# Shaping a nanobody against regulatory protein zeste

The target was regulatory protein zeste from Portunus trituberculatus, possibly a single domain of it.

Target sequence: MITEVLVELVKEHFDVLNDKSTKFYALNKKAQAWQEIAGKFCDSTGHLKTPLQLHKIWENIKASRLATLKRPAAVGPLE

Starting nanobody: QVQLQESGGGLVQPGGSLRLSCAASGTFSSSSYLGWYRQAPGKERELVASIIGSNITYYAESVEGRFTISRDNVKNTLYLQMNSLKPEDTAMYYCRDIRRNSWGQGTQVTVSS

The predicted pose of the binder on its target:
Amino acid sequence: MITEVLVELVKEHFDVLNDKSTKFYALNKKAQAWQEIAGKFCDSTGHLKTPLQLHKIWENIKASRLATLKRPAAVGPLE
Amino acid sequence: QVQLQESGGGLVQPGGSLRLSCAASGTFSSSSYLGWYRQAPGKERELVASIIGSNITYYAESVEGRFTISRDNVKNTLYLQMNSLKPEDTAMYYCRDIRRNSWGQGTQVTVSS
Repeated sequence: MITEVLVELVKEHFDVLNDKSTKFYALNKKAQAWQEIAGKFCDSTGHLKTPLQLHKIWENIKASRLATLKRPAAVGPLE
Repeated sequence: QVQLQESGGGLVQPGGSLRLSCAASGTFSSSSYLGWYRQAPGKERELVASIIGSNITYYAESVEGRFTISRDNVKNTLYLQMNSLKPEDTAMYYCRDIRRNSWGQGTQVTVSS
């Protein structure tokens, strides 16, 4: 439930967050995206998380999702 | 730029139910981030429930299992169904368009025997 809120917020910024550029402008836009995600996350869940904390949580979600995709199709509450 | 108007508050006995409505003018239904907040006397305003997109919902722990947030995109209206009400639920309830940071004026809910 709280995880689903974060995933939806990341989807809204997906193009910026997946930009592989290491140019200062692109890195600055990624930082701005995480700030916006943090604001909306706190407003939508009442949980105060910093951009860094949310980025870490999202990396953990991605790692868990990749591990699930490497197994036979799982039957359960993945979504 | 959107105006929000809550209704459905009132006085109810413990264990009772109320349904709050929040009607929007303009483009309310195009917003993907909507919520209900409440503020009891002497306390800070707190999130009660939110709905993101069409069906992603969040509930405060104190109301989970008792309250249900929903939206009707045809009527451009946000709802909060409140069941098994407790005296602790007594508060002014506000709807909010989170993306626009727009608030309604509030509707009072009082749970008292």

The starting design had no well-defined position on the target. All structures and binding effects here were computed, not measured. Residues are numbered sequentially along each chain, rather than by an antibody scheme. Every substitution was made in the nanobody and judged against the incumbent, the best design so far.

## Round 1: I52→L

Consider I52→L, in CDR2, which improved predicted binding. The nanobody now settled into a defined pose, with L52 against target E8, L9 and S44. Leucine branches farther from the backbone than isoleucine, which may have let it fit this partly hydrophobic patch. This design became the incumbent.

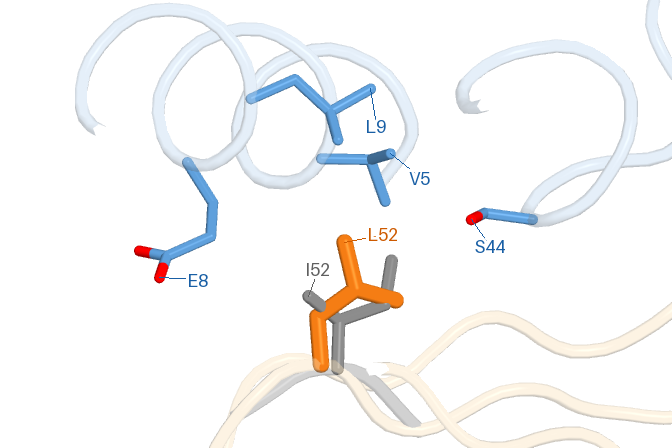
I52→L near target V5, E8, L9 and S44, with the old side chain gray, the new one orange and target residues blue. Dashes in these pictures mark polar contacts in a single prediction; the text counts only contacts that most of the models share.

## Round 2: S54→G and I56→A

Together, S54→G and I56→A probably tightened binding, according to the prediction, and both were carried forward. In CDR2, S54 had made no consistent contact, while I56 had rested on target E4, V5 and E8. A56 gave up V5, which L52 picked up, and the backbones of G53, G54 and A56 all hydrogen-bonded to target E8. The T57 backbone also bonded to target E4.

The nanobody's Y33 and S50 lost packing against target E12 and S44 respectively, and its Y37 lost a bond to the target's D43 backbone. Smaller side chains plausibly let the loop close around the E8 carboxylate, though neither substitution was tested alone.

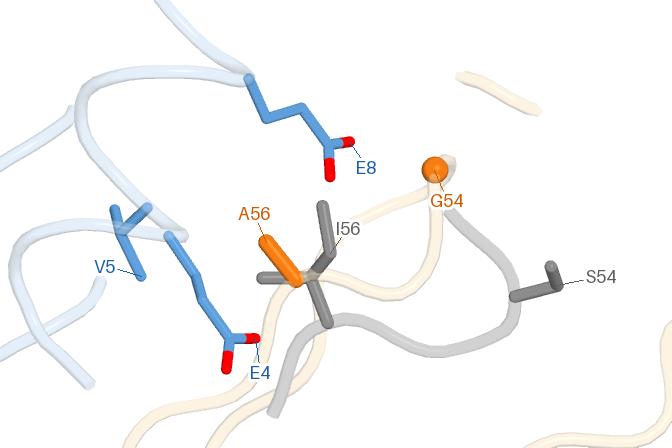
S54→G and I56→A near target E4, V5 and E8.

## Round 3: G53→R

With G53→R in place, predicted binding fell sharply. G53 had bonded to target E8 through its backbone, and the variant had no reliable pose. Arginine might seem a natural partner for glutamate, but this turn probably needed glycine's small size or flexibility more than a positive charge.

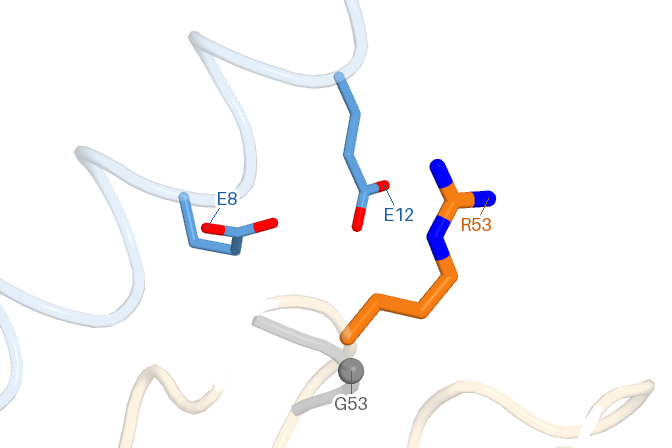
G53→R near target E8 and E12.

## Round 4: Y33→W, S50→D and N55→L

The combination of Y33→W, S50→D and N55→L seemed to hurt predicted binding badly. In CDR1, Y33 had lain against target L9 and K40 and hydrogen-bonded to E12. In CDR2, S50 had bonded to the target's S44 backbone, while N55 only grazed E4 and E8. No clear pose survived. A bulkier ring or an aspartate near an acidic surface could have been responsible, but the effects could not be separated.

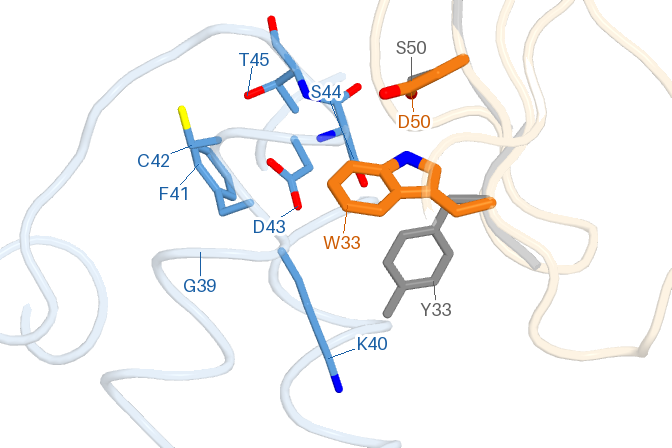
Y33→W and S50→D, overlaid on the incumbent's pose near target K40, D43 and S44.

## Round 5: A56→K

Consider A56→K, which greatly weakened predicted binding. A56 had nestled against target E4 and E8 while its backbone bonded to E8. Despite its complementary charge, lysine left the nanobody without a settled position, suggesting that the closely fitted loop could not accommodate a long side chain.

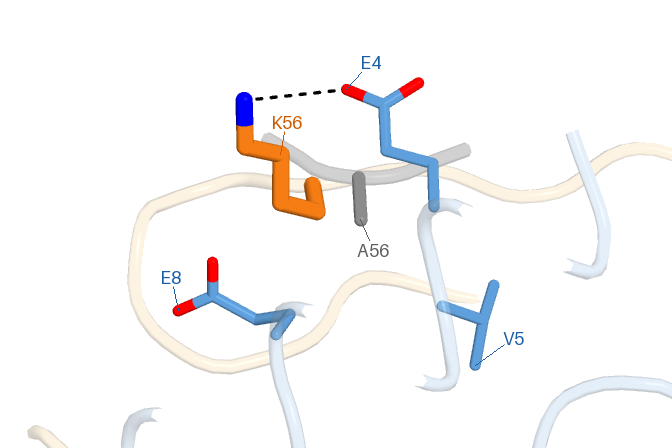
A56→K near target E4, V5 and E8.

## Round 6: L52→K, G53→Y and A56→H

In the model, L52→K, G53→Y and A56→H probably left the nanobody binding far less tightly. They replaced the leucine lying on target V5, E8 and L9 and enlarged two residues whose backbones held E8. The pose became uncertain, perhaps through both crowding and the placement of a charge on a hydrophobic patch.

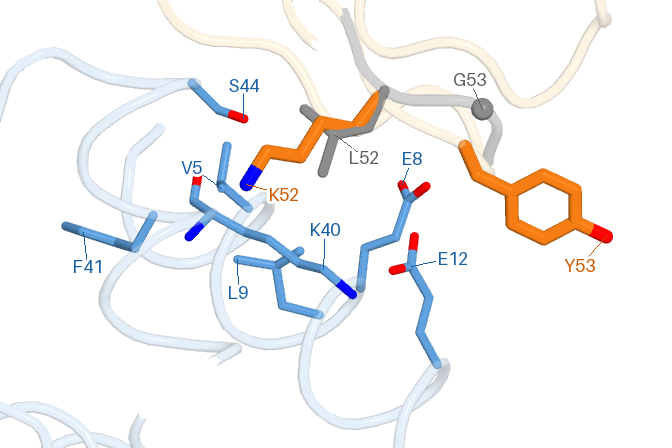
L52→K and G53→Y, overlaid on the incumbent's pose near target V5, E8, L9 and E12.

## Round 7: Y33→L

With Y33→L in place, computed binding dropped steeply. Tyrosine had combined packing on target L9 and K40 with a hydrogen bond to E12. Leucine is shorter and cannot form that bond, and it yielded no dependable pose. Hydrophobicity alone was apparently insufficient here.

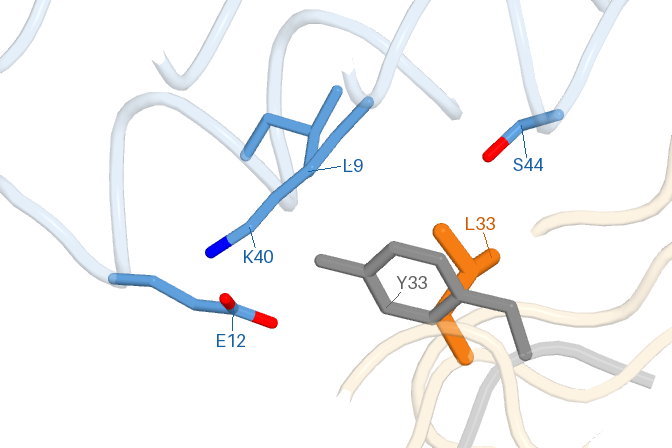
Y33→L near target L9, E12 and K40.

## Round 8: G53→E and A56→Y

The G53→E and A56→Y pair seemed very damaging to predicted binding. Both original residues had offered backbone bonds to target E8, and the variant could not be placed with confidence. Glutamate may have repelled E8, while tyrosine may have crowded the helix around target E4.

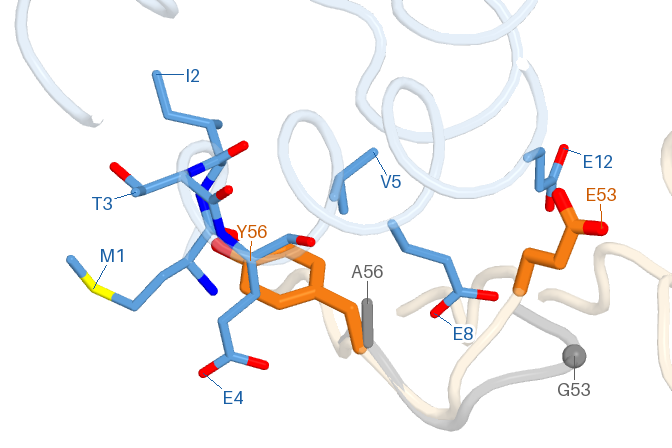
G53→E and A56→Y, overlaid on the incumbent's pose near target E4, E8 and E12.

## Round 9: S50→G and G54→A

Consider S50→G with G54→A, which made predicted binding much worse and left the pose unresolved. The first removed the hydroxyl that had bonded to the target's S44 backbone. The second added a methyl group where the loop's backbone met target E8, possibly straining the turn. Either could have accounted for the loss.

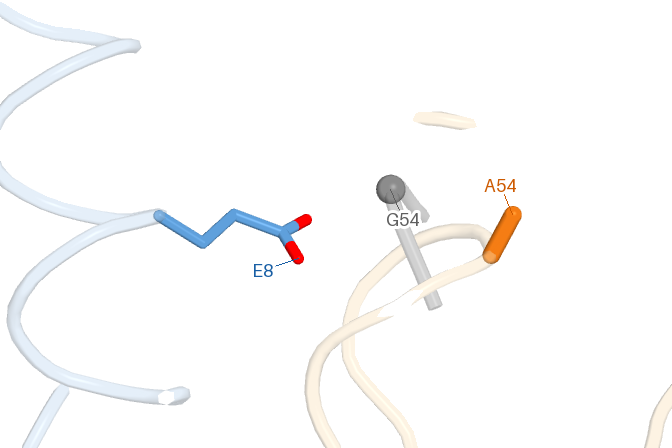
G54→A, overlaid on the incumbent's pose near target E8.

## Round 10: S32→P, Y33→R and R99→K

By prediction, S32→P, Y33→R and R99→K probably strengthened binding, and all three entered the new incumbent. R33 gave up tyrosine's contacts with target L9 and E12, but still lay against K40 and formed a salt bridge with D43. In CDR3, R99 had sat near the like charge of target K40, whereas K99 made no lasting contact. Position 32, in CDR1, made no regular contact before or after.

The salt bridge and reduced repulsion were both plausible contributors, but no substitution could be credited individually.

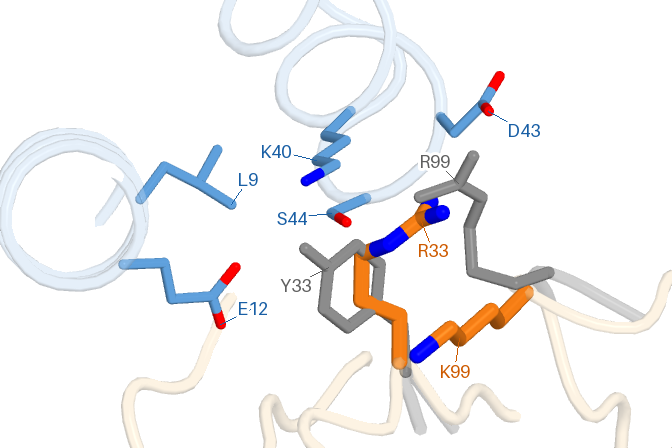
Y33→R and R99→K near target L9, E12, K40 and D43.

## Round 11: G53→V and N55→Q

With G53→V and N55→Q in place, predicted binding fell. V53 lost glycine's backbone bond and merely brushed target E8, while Q55 touched E8 as lightly as N55 had. Farther away, the nanobody's R33 lost its salt bridge to target D43 and sat near the positive charge of K40. A disturbed turn may have shifted the wider interface, so the incumbent was retained.

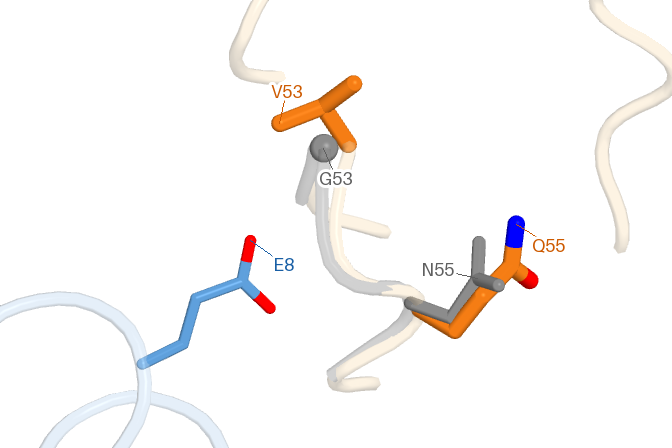
G53→V and N55→Q near target E8.

## Round 12: S50→D, A56→V and T57→S

The set S50→D, A56→V and T57→S seemed to harm modelled binding severely, leaving no stable placement. S50 had bonded to the target's S44 backbone, A56 had fitted against E4 and E8, and the T57 backbone had bonded to M1 and E4. Serine could in principle preserve those last bonds, so the added charge or bulk was a likelier, though unproven, cause.

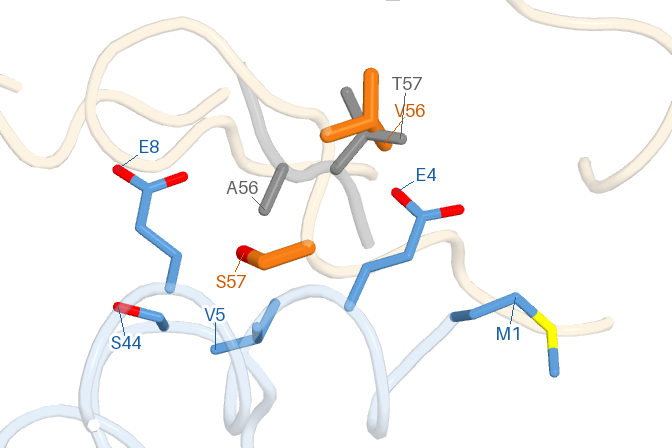
A56→V and T57→S, overlaid on the incumbent's pose near target M1, E4, V5 and E8.

## Round 13: S50→A, Y58→M and I98→V

Consider S50→A, Y58→M and I98→V, which together greatly reduced predicted binding. In CDR2, Y58 had packed against target I2, T45 and H47 and hydrogen-bonded to H47 and the T45 backbone. S50 had bonded to the target's S44 backbone, and I98, in CDR3, had touched D43. Removing two hydroxyls and an aromatic ring while shortening I98 may explain why no convincing pose remained.

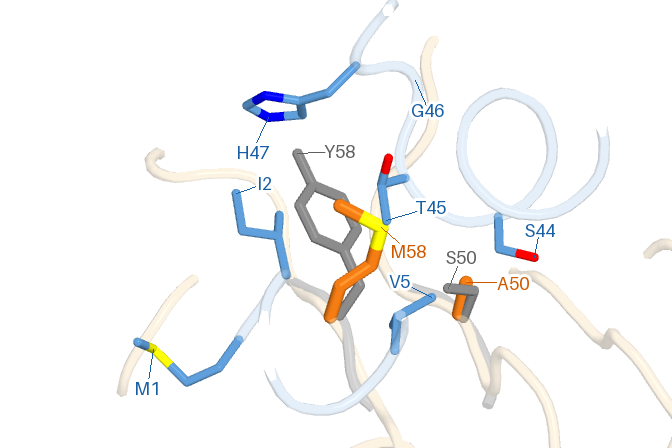
S50→A and Y58→M, overlaid on the incumbent's pose near target I2, S44, T45 and H47.

## Round 14: L52→N and A56→W

The model indicated that L52→N and A56→W probably loosened binding a great deal. Polar asparagine replaced the leucine covering target V5, E8 and L9, and tryptophan replaced the small alanine beside E4 and E8. The loss of a defined pose was consistent with poorer hydrophobic packing, crowding or both.

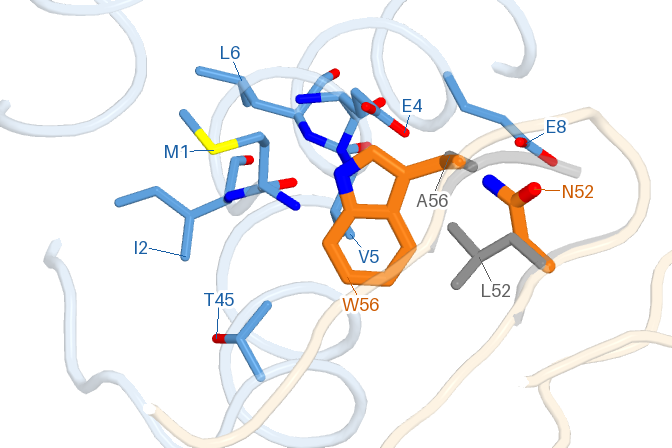
L52→N and A56→W, overlaid on the incumbent's pose near target E4, V5 and E8.

## Round 15: R33→L and S50→D

With R33→L and S50→D in place, expected binding fell heavily, and the nanobody's position became indeterminate. Leucine could not reproduce the salt bridge to target D43, and aspartate was probably a poor replacement for serine's bond to the target's S44 backbone. The result echoed round 7, although here the blame could have been shared.

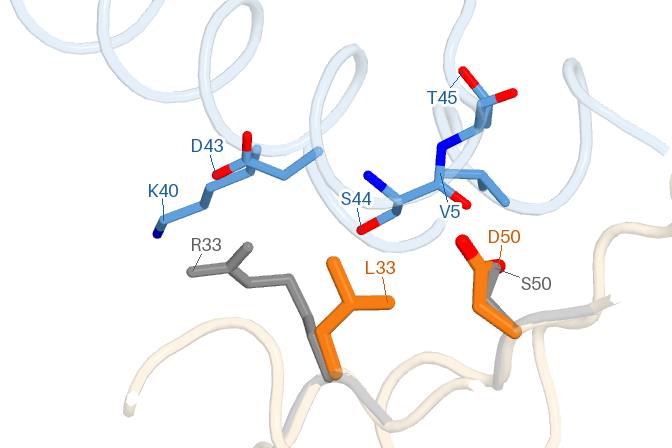
R33→L and S50→D, overlaid on the incumbent's pose near target K40, D43 and S44.

## Round 16: T57→D

The T57→D change seemed to cost a great deal of predicted binding, and no trustworthy pose emerged. T57 had used its backbone to bond to target E4 and the M1 backbone, so these contacts did not directly explain the result. Aspartate may have been repelled by E4 or altered the local backbone shape.

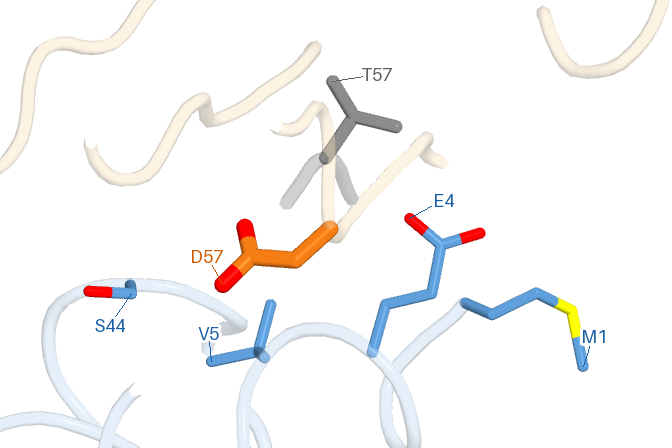
T57→D, overlaid on the incumbent's pose near target M1, E4 and V5.

## Round 17: L52→V

Consider L52→V, which worsened predicted binding. Valine still touched target V5 and E8 but no longer reached L9, and the backbone bonds from G53, G54 and A56 to target E8 all disappeared. Leucine thus appeared to position the whole loop. Like the original isoleucine, valine branches next to the backbone, a shape that may suit this site poorly.

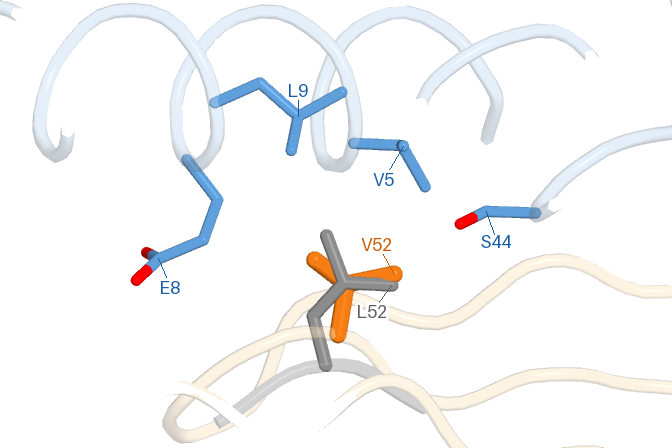
L52→V near target V5, E8, L9 and S44.

## The final design and the target's preferences

The best design came from round 10 and carried S32→P, Y33→R, I52→L, S54→G, I56→A and R99→K. Its predicted binding was far better than that of the starting design, although its interface was modelled with only moderate confidence.

Final nanobody: QVQLQESGGGLVQPGGSLRLSCAASGTFSSSPRLGWYRQAPGKERELVASILGGNATYYAESVEGRFTISRDNVKNTLYLQMNSLKPEDTAMYYCRDIKRNSWGQGTQVTVSS

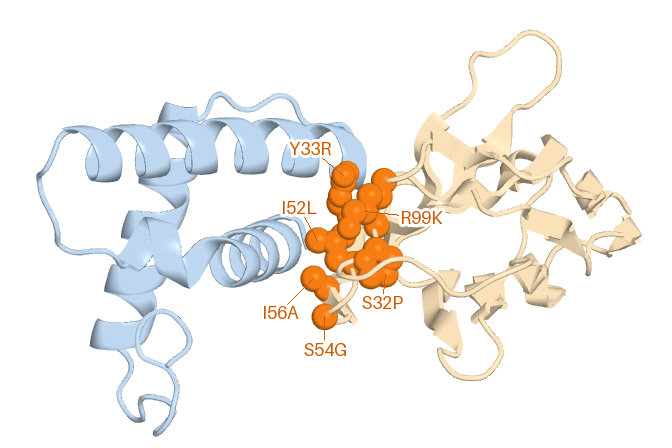
The final complex, with the target pale blue, the nanobody pale orange and side chains that differ from the start shown as orange spheres.

The predictions favored an interface carried mainly by CDR2. Leucine at 52 covered target V5, E8 and L9, while small residues at 53, 54 and 56 presented their backbones to E8. T57 held target M1 and E4. The hydroxyl of S50 and the ring and hydroxyl of Y58 engaged the target's S44 to H47 stretch, though neither position was varied alone.

Outside CDR2, the predictions favored a long side chain at 33 with a polar tip able to reach an acidic target residue, as tyrosine did with E12 and arginine with D43. Framework L47 and CDR3 I98 added packing on target T45 and D43 respectively.

The changes to avoid, on these predictions, were branched-at-the-backbone residues at 52, leucine at 33, aspartate at 57 and probably at 50, and added bulk in the turn around target E8. Even positive side chains fared poorly at 53 and 56, where this acidic helix appeared to prefer a close approach by the nanobody's backbone.